# Design review: a nanobody against a Carnobacterium DUF695 protein

The target was a DUF695 domain-containing protein from Carnobacterium, possibly a single domain of it.

Target sequence: MVLDNWKVYMAKIDGFSTLVRINMTAKEQGWANEFPLCVVLTLQVLAKEENGFPTEAELARLETIEQAILPVIDKHGKLAVSLLSQEGTQDLIMFTDKPTELSSAVDKKLISLDIPEAEFQLGSPDGDDQWAWYDFVYPKD

Starting binder, a 115-residue nanobody: QLQLVESGGGLVQAGGSMRLSCAASRNIEHLIVGWHRQAPGKQRELVAKINEEDTDYADSVKGRFTISRDNTKNTVYLQMNSLKVEDTAVYYCAAPSRRERRIYWGQGTQVTVSS

Computed backbone of the complex, before any changes:
Amino acid sequence: MVLDNWKVYMAKIDGFSTLVRINMTAKEQGWANEFPLCVVLTLQVLAKEENGFPTEAELARLETIEQAILPVIDKHGKLAVSLLSQEGTQDLIMFTDKPTELSSAVDKKLISLDIPEAEFQLGSPDGDDQWAWYDFVYPKD
Amino acid sequence: QLQLVESGGGLVQAGGSMRLSCAASRNIEHLIVGWHRQAPGKQRELVAKINEEDTDYADSVKGRFTISRDNTKNTVYLQMNSLKVEDTAVYYCAAPSRRERRIYWGQGTQVTVSS
């Protein structure tokens, strides 16, 4: 059994410093075959330090949201990457075989938490390799 | 909108070298740009990527391939040395855009390595 292995690192993405959290074993666990389609949840950072990253309280709020939706995500797919951008967004990059079911379930949970800033983007089944999003942010050796 | 156009592919003998180019329709200095390849019957795989600060390579090409960019020409290159028959594939240039919520792909260029 291959276990999750979450790594944290900083990278420049689209010109912005970005805190990346990534499950390094997602493909080794077979998720690219089991969950071939990408869903991105974007949350807005509501309070920022001068450097553009969230205040301590806002980081705690974003973590609380993630913890609340993780069980819902796990019923329909898997979270593989989090991007916290200096431009004021957090992207949660999820993979699934049923993107409408995943996004609807997570959205229902977010509505119950009164999170109005959430935005979803679903990968098209007819689109190209959606795991390329994961590959682009997989860290250097 | 971003358009990516690959060039430089063709037939090369094993052990040889080849340079691929990816010309972009606009400035790509701040984007991650990657070279992917797809061999017959195989899944597309990332072989090299470059961002503003760094480069990274798949283990299968490390030491043999070099990715670079020339921002004055909006072009990313893949220098491929010590080519093997296993490197035969269609090579694609790609750039993800978080702002536009899509990955831009070129149309691909064939590289064929003969033994």

The site on the target combined a helical stretch bearing Trp133 and Phe136, strand residues including Ile13, Leu83 and Asp91, and acidic loop residues such as Asp14 and Glu87. All structures and binding effects described here were computed, and none was measured at the bench.

Numbering is sequential along each chain and follows no antibody scheme. Each round mutated the best design so far, mostly in the binder's recognition loops (CDR1 to CDR3), and only improvements were carried forward.

## Round 1: p.Ile32Phe/p.Asn51Leu/p.Pro96Phe

The p.Ile32Phe/p.Asn51Leu/p.Pro96Phe variant's predicted affinity for the target increased, making it the best design so far. In CDR1, Ile32 had touched only target Phe136, whereas Phe32 also reached Ile13 and Val137. In CDR2, Leu51 rested against target Lys12, which asparagine had grazed. In CDR3, Phe96 kept proline's contacts with target Trp133 and Phe136. Fuller coverage of this hydrophobic patch probably helped, though no mutation was tested alone.

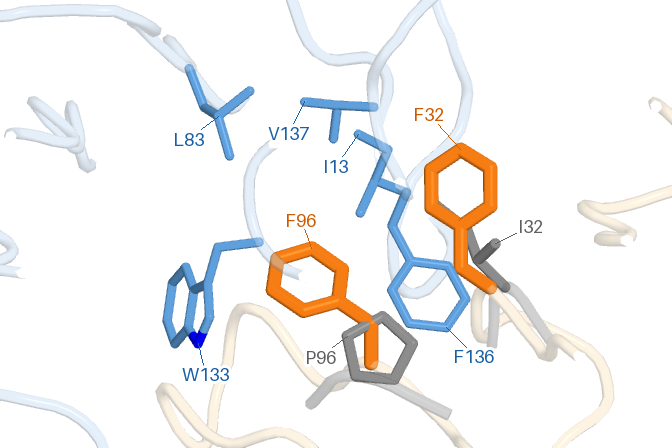
Binder p.Pro96Phe and p.Ile32Phe, with old side chains gray and new ones orange, beside target Ile13, Trp133 and Phe136 in blue. Dashes in these pictures mark polar contacts in a single prediction; some don't hold up in repeat predictions, and the text doesn't count them.

## Round 2: p.His30Leu/p.Val33Tyr/p.Leu51Gln

With p.His30Leu/p.Val33Tyr/p.Leu51Gln in the binder, the complex was predicted to be much less stable. In CDR1, Leu30 stayed against target Asp14 and Gly15 but lost histidine's backbone hydrogen bond to Asp14, while position 33 remained peripheral. Gln51 added a bond to the backbone of target Lys12, yet binder Phe32 lost target Val137. A shift in CDR1 may have outweighed the new bond.

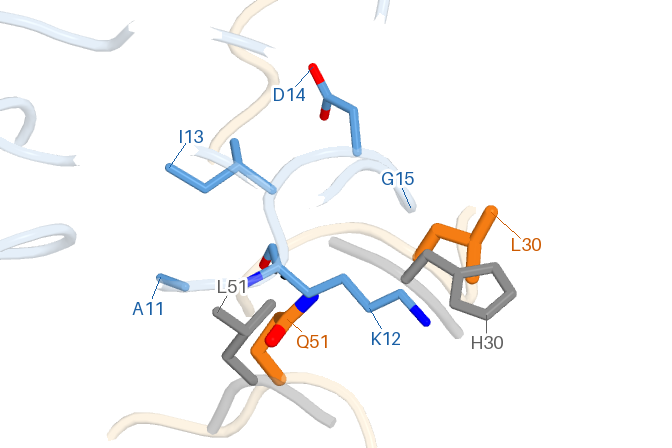
Binder p.His30Leu and p.Leu51Gln beside target Lys12, Asp14 and Gly15.

## Round 3: p.Phe32Met/p.Ala94Tyr/p.Arg99Asn

The binder with p.Phe32Met/p.Ala94Tyr/p.Arg99Asn was a far weaker predicted hit than the best design so far. It could not be placed reliably, so its contacts were unknown. Previously, binder Phe32 and Ala94 had both met target Phe136, and Arg99 in CDR3 had formed a salt bridge with target Glu87. Crowding by tyrosine, or loss of the ring or charge, could have been responsible.

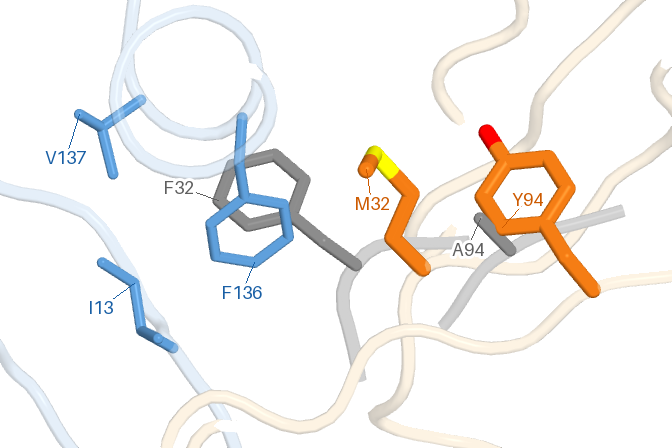
Binder p.Phe32Met and p.Ala94Tyr beside target Ile13, Phe136 and Val137.

## Round 4: p.Leu51Ile/p.Arg101Tyr

The prediction flagged p.Leu51Ile/p.Arg101Tyr as probably much looser than the best design so far. In CDR3, Arg101 had hydrogen-bonded to target Thr42 and the Val40 backbone. Tyrosine exchanged those bonds for one to target Asp91 and contact with Trp133. Ile51 largely withdrew from target Lys12, and binder Arg98 lost its backbone bond to target Asp14. The new contacts apparently did not compensate.

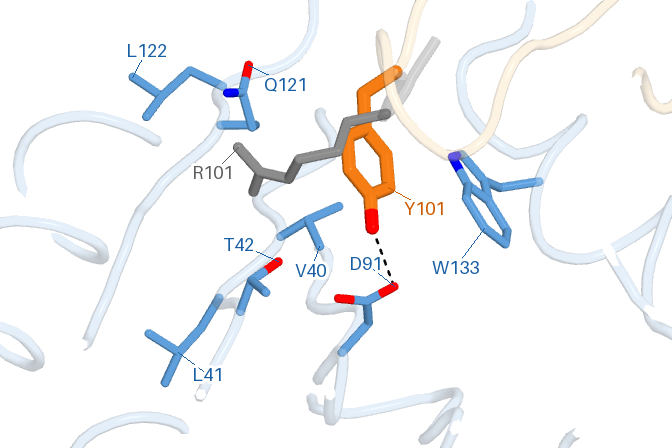
Binder p.Arg101Tyr among target Val40, Thr42, Asp91 and Trp133.

## Round 5: p.Gly34Val/p.Phe96Ile/p.Arg98Lys

The p.Gly34Val/p.Phe96Ile/p.Arg98Lys variant's predicted affinity fell sharply, and its position on the target was uncertain. In CDR3, Arg98 had formed salt bridges with target Glu87 and Asp91 and hydrogen bonds with Ser85 and Thr89. Lysine keeps the charge but lacks arginine's broad array of hydrogen-bond donors. Removing the binder's Phe96 ring or enlarging Gly34 near target Phe136 may also have hurt.

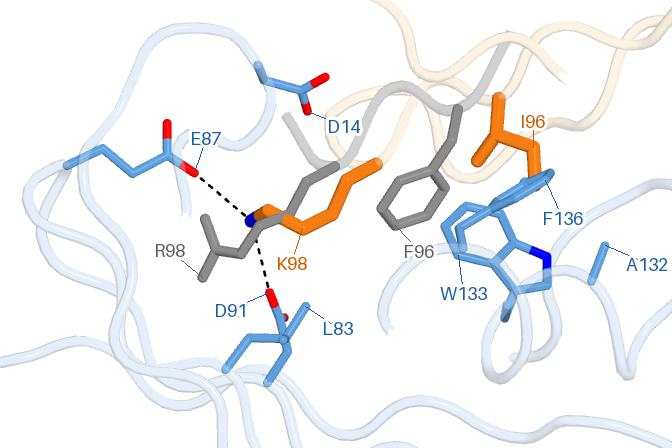
Binder p.Arg98Lys and p.Phe96Ile with target Glu87, Asp91, Trp133 and Phe136.

## Round 6: p.Ser97Arg/p.Ile103Lys

Once the binder acquired p.Ser97Arg/p.Ile103Lys, the complex was expected to be far less stable, and no dependable arrangement emerged. In CDR3, Ile103 had lain against target Ala132, Trp133 and Phe136, while Ser97 had only brushed target Asp14. Placing a charged lysine on that nonpolar helix face was a plausible cause, although the arginine could not be excluded.

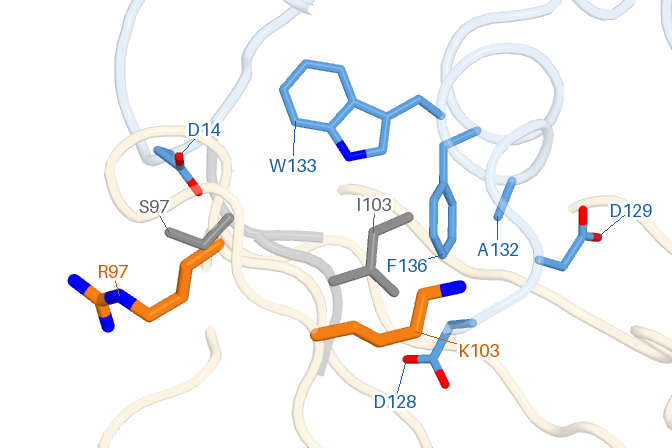
Binder p.Ile103Lys and p.Ser97Arg with target Asp14, Ala132, Trp133 and Phe136.

## Round 7: p.Leu31Phe/p.Asp56Asn/p.Ile103Leu

The binder with p.Leu31Phe/p.Asp56Asn/p.Ile103Leu was modelled as a much weaker hit, with no trustworthy placement. Leu31 in CDR1 had skimmed target Asp14, Asp56 in CDR2 had touched target Lys140, and Ile103 had met the target helix. Neutralizing a charge beside lysine or moving a side-chain branch might have mattered, but the contacts did not settle the cause.

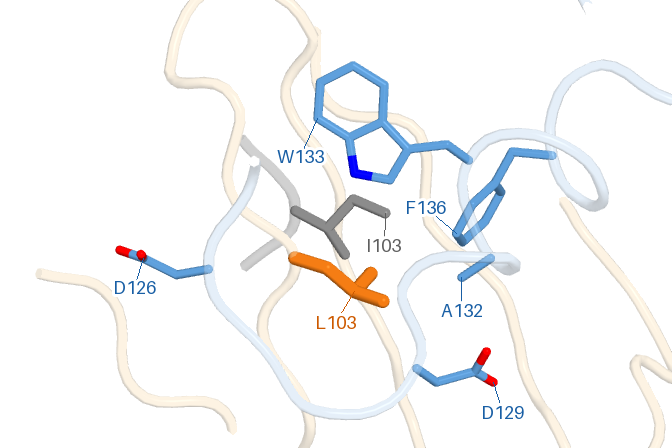
Binder p.Ile103Leu beside target Ala132, Trp133 and Phe136.

## Round 8: p.Phe32Tyr/p.Ala94Val

Modelling flagged p.Phe32Tyr/p.Ala94Val as probably far looser than the best design so far, and left its binding geometry unresolved. Both original residues had touched target Phe136. The added hydroxyl and methyl groups were small, suggesting that this region had little tolerance for extra bulk or buried polarity.

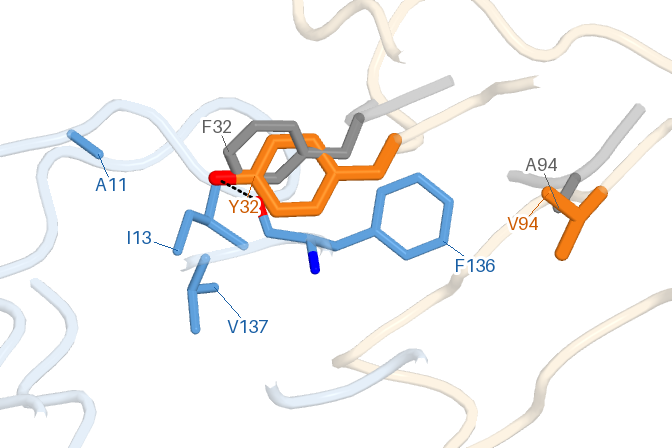
Binder p.Phe32Tyr and p.Ala94Val near target Ile13, Phe136 and Val137.

## Round 9: p.Leu31Arg/p.Gly34Val/p.Leu51Trp

The p.Leu31Arg/p.Gly34Val/p.Leu51Trp variant's computed affinity decreased greatly, and it found no convincing fit. Binder Leu31 and Gly34 had made only glancing contact, while Leu51 had leaned on target Lys12, where tryptophan may have been too large. As in round 5, valine at binder position 34 accompanied an uncertain complex, hinting that glycine's small size mattered.

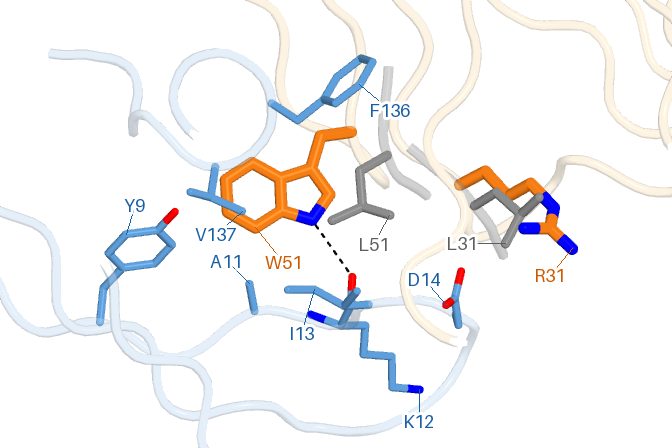
Binder p.Leu51Trp and p.Leu31Arg near target Lys12, Ile13 and Asp14.

## Round 10: p.Ser97Val/p.Arg102Ala

With p.Ser97Val/p.Arg102Ala, the complex was predicted to be more stable, and this became the best design so far. Both CDR3 positions stayed marginal, 97 beside target Asp14 and 102 beside target Trp133, so their own contacts did not explain the gain. Elsewhere, binder Leu51 reached target Ile13, and binder Phe96 reached target Leu83. The pair may have helped indirectly by settling the loop.

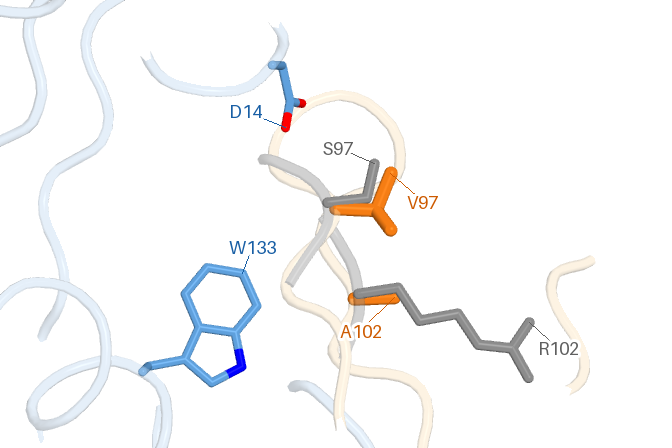
Binder p.Arg102Ala and p.Ser97Val beside target Asp14 and Trp133.

## Round 11: p.Ala102Gly/p.Ile103Leu

The binder with p.Ala102Gly/p.Ile103Leu was a far weaker predicted hit than the round 10 design. Leu103 retained isoleucine's contacts with target Ala132, Trp133 and Phe136, and position 102 stayed peripheral. Binder Arg101 lost its bond to the target Val40 backbone and gained contact with Trp133. These modest shifts explained little, though glycine may have made CDR3 too flexible.

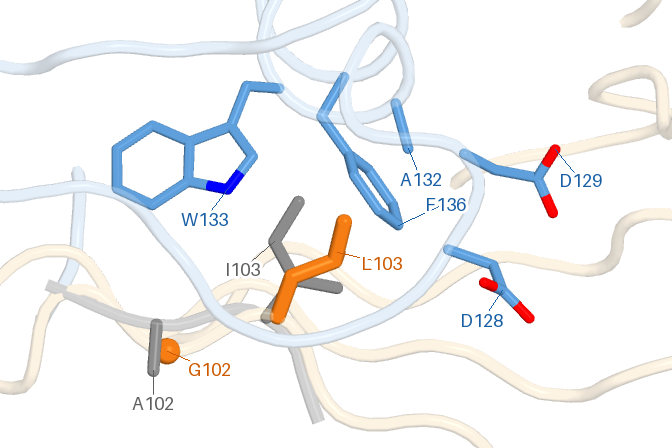
Binder p.Ile103Leu and p.Ala102Gly with target Ala132, Trp133 and Phe136.

## Round 12: p.His30Tyr/p.Glu52Asp/p.Arg98Tyr

The prediction marked p.His30Tyr/p.Glu52Asp/p.Arg98Tyr as probably much looser. Tyr30 preserved histidine's contacts, but the shorter Asp52 in CDR2 no longer reached target Lys12. Tyr98 lay against target Leu83 and hydrogen-bonded to Asp91, while giving up arginine's salt bridges and its bonds to target Ser85 and Thr89. A neutral ring seemed poorly matched to this acidic patch.

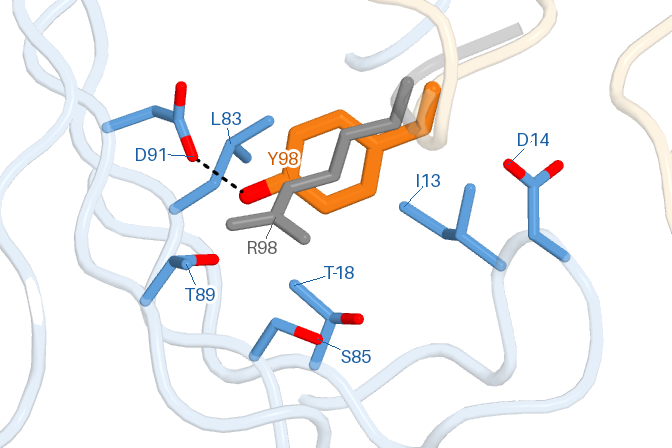
Binder p.Arg98Tyr among target Leu83, Ser85, Thr89 and Asp91.

## Round 13: p.Lys49Tyr/p.Thr55Glu/p.Ala102Val

The p.Lys49Tyr/p.Thr55Glu/p.Ala102Val variant's predicted affinity dropped steeply, and its contacts could not be assigned. In CDR2, Lys49 had hydrogen-bonded to the backbone of target Asp135, Phe136 and Tyr138, and Thr55 had made a backbone bond with target Lys140. Lysine suits the exposed carbonyls at a helix end, an arrangement tyrosine probably could not reproduce. The other mutations may have contributed.

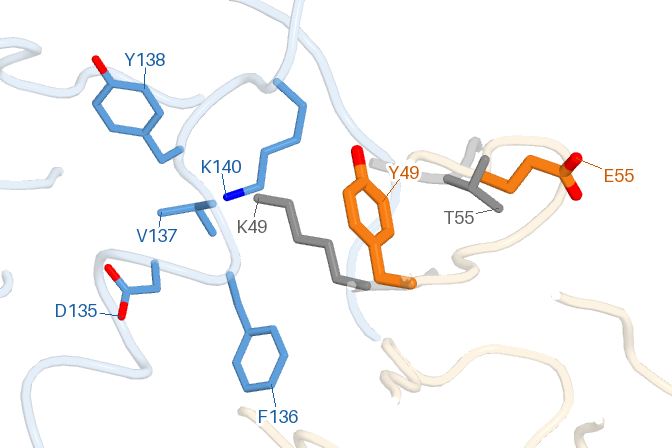
Binder p.Lys49Tyr and p.Thr55Glu beside target Asp135, Phe136, Tyr138 and Lys140.

## Round 14: p.Phe96Ile/p.Arg101Asn

After p.Phe96Ile/p.Arg101Asn, the modelled complex was much less stable. Ile96 still met target Trp133 and Phe136 but fell short of Ile13 and Leu83. Asn101 touched target Val40 without arginine's hydrogen bonds, and binder Ile103 lost target Ala132 and Phe136. Both replacements appeared too short for the distances their predecessors had spanned.

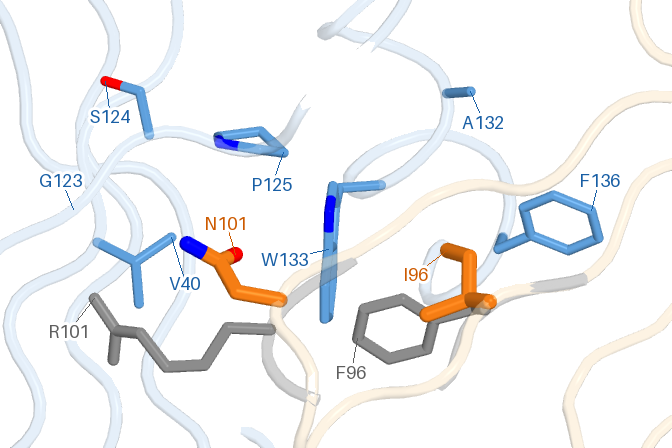
Binder p.Arg101Asn and p.Phe96Ile with target Val40, Trp133 and Phe136.

## Round 15: p.Lys49Thr/p.Leu51Ala/p.Arg98His

The binder with p.Lys49Thr/p.Leu51Ala/p.Arg98His was computed to be a far weaker hit. Thr49 touched target Phe136 but lost lysine's bonds to the backbone, and Ala51 let go of target Lys12 and Ile13. His98 hydrogen-bonded to target Asp91 without arginine's salt bridges. Binder Arg101 now paired with that aspartate, apparently too little to offset the losses.

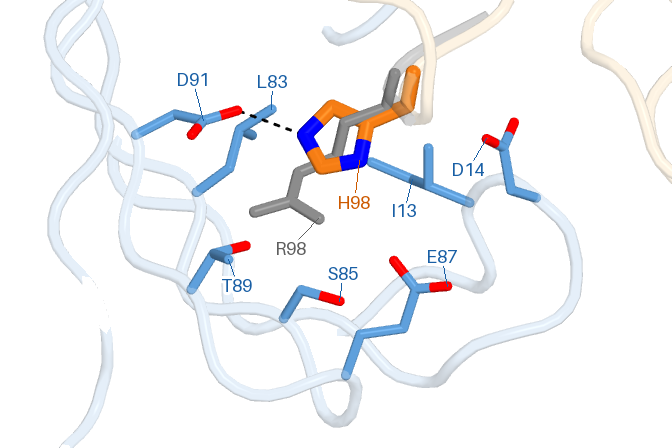
Binder p.Arg98His among target Ile13, Glu87, Thr89 and Asp91.

## Round 16: p.Leu51Thr/p.Arg98Gly

Modelling flagged p.Leu51Thr/p.Arg98Gly as probably looser than the best design so far. Thr51 made no lasting contact, and Gly98 kept only the backbone bond to target Asp14. Meanwhile, binder Phe32 and Glu53 reached target Lys12, and binder Asp54 formed a salt bridge with target Lys140. These gains might explain why the decline was smaller than in other rounds that replaced Arg98, though the accompanying mutations also differed.

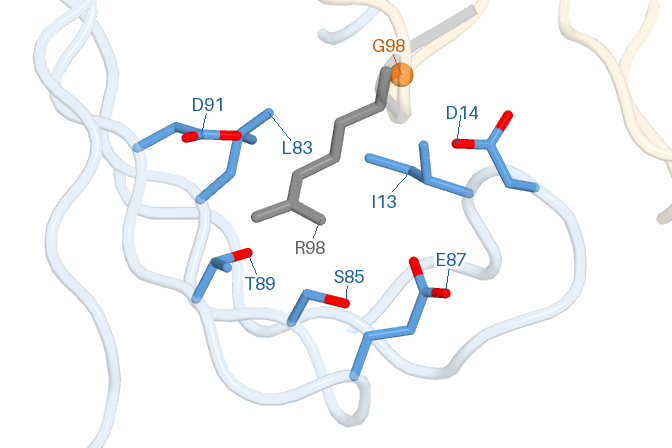
Binder p.Arg98Gly beside target Asp14, Glu87 and Asp91.

## Round 17: p.Ala94Arg/p.Phe96Leu/p.Ala102Arg

The p.Ala94Arg/p.Phe96Leu/p.Ala102Arg variant's expected affinity decreased sharply, with no reliable structure for the complex. Binder Arg102 had been compatible with a defined interface before round 10, so suspicion fell more on the others. Arg94 put a long, charged side chain where alanine had met target Phe136, and Leu96 removed the ring that had bridged the target's helix and strands.

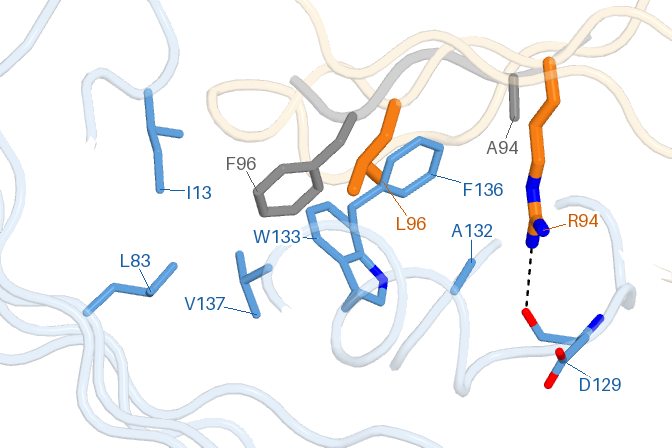
Binder p.Phe96Leu and p.Ala94Arg with target Ile13, Leu83, Trp133 and Phe136.

## Round 18: p.Leu31Tyr/p.Phe32Met/p.Arg101Asn

With p.Leu31Tyr/p.Phe32Met/p.Arg101Asn, the complex was predicted to be far less stable. Tyr31 made fuller contact with target Asp14, but Met32 held only target Phe136, losing Ile13 and Val137. Asn101 touched target Trp133 in place of arginine's contacts with Val40, Thr42 and Gln121. Reduced hydrophobic coverage and lost hydrogen bonds probably outweighed the added contact.

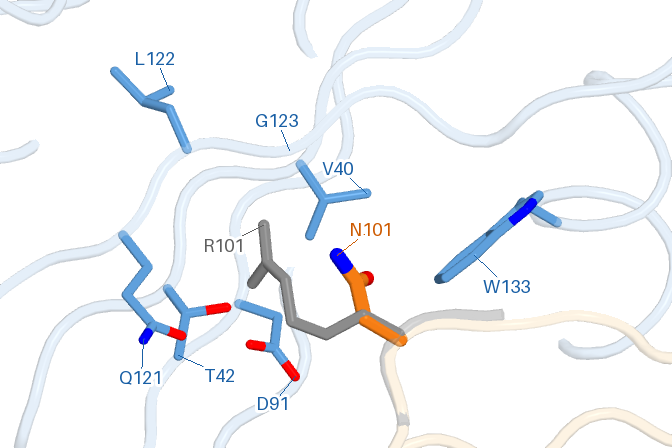
Binder p.Arg101Asn among target Val40, Thr42, Gln121 and Trp133.

## Final design: p.Ile32Phe/p.Asn51Leu/p.Pro96Phe/p.Ser97Val/p.Arg102Ala

The best design overall combined the mutations of rounds 1 and 10. It ranked far above the start, and its interface was predicted with confidence.

Final sequence: QLQLVESGGGLVQAGGSMRLSCAASRNIEHLFVGWHRQAPGKQRELVAKILEEDTDYADSVKGRFTISRDNTKNTVYLQMNSLKVEDTAVYYCAAFVRRERAIYWGQGTQVTVSS

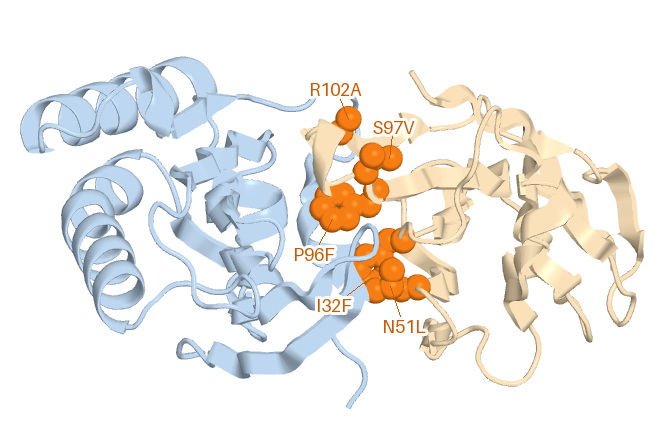
The whole final complex, with the target pale blue, the binder pale orange and side chains that differ from the start as orange spheres.

The predictions favored a close hydrophobic fit around target Ile13, Trp133 and Phe136, supplied by binder Phe32, Phe96 and Ile103, with Leu51 against target Lys12 and Ile13. Small residues were preferred at binder positions 34 and 94, and Val97 with Ala102 helped as a pair despite little direct contact.

Around that core, they favored long, positively charged side chains on the binder: Arg98 for target Glu87 and Asp91, Arg99 for target Glu87, Arg101 for target Val40 and Thr42, and Lys49 for the backbone at the end of the target helix.

They disfavored variants that added bulk or charge at the binder's nonpolar contacts with target Phe136, replaced its Phe32, Phe96 or Leu51, removed those basic side chains, or placed glycine at 102. Even leucine at binder position 103 appeared only in much poorer variants. Because every round changed several residues together, these predicted preferences were firmer for combinations than for any single position.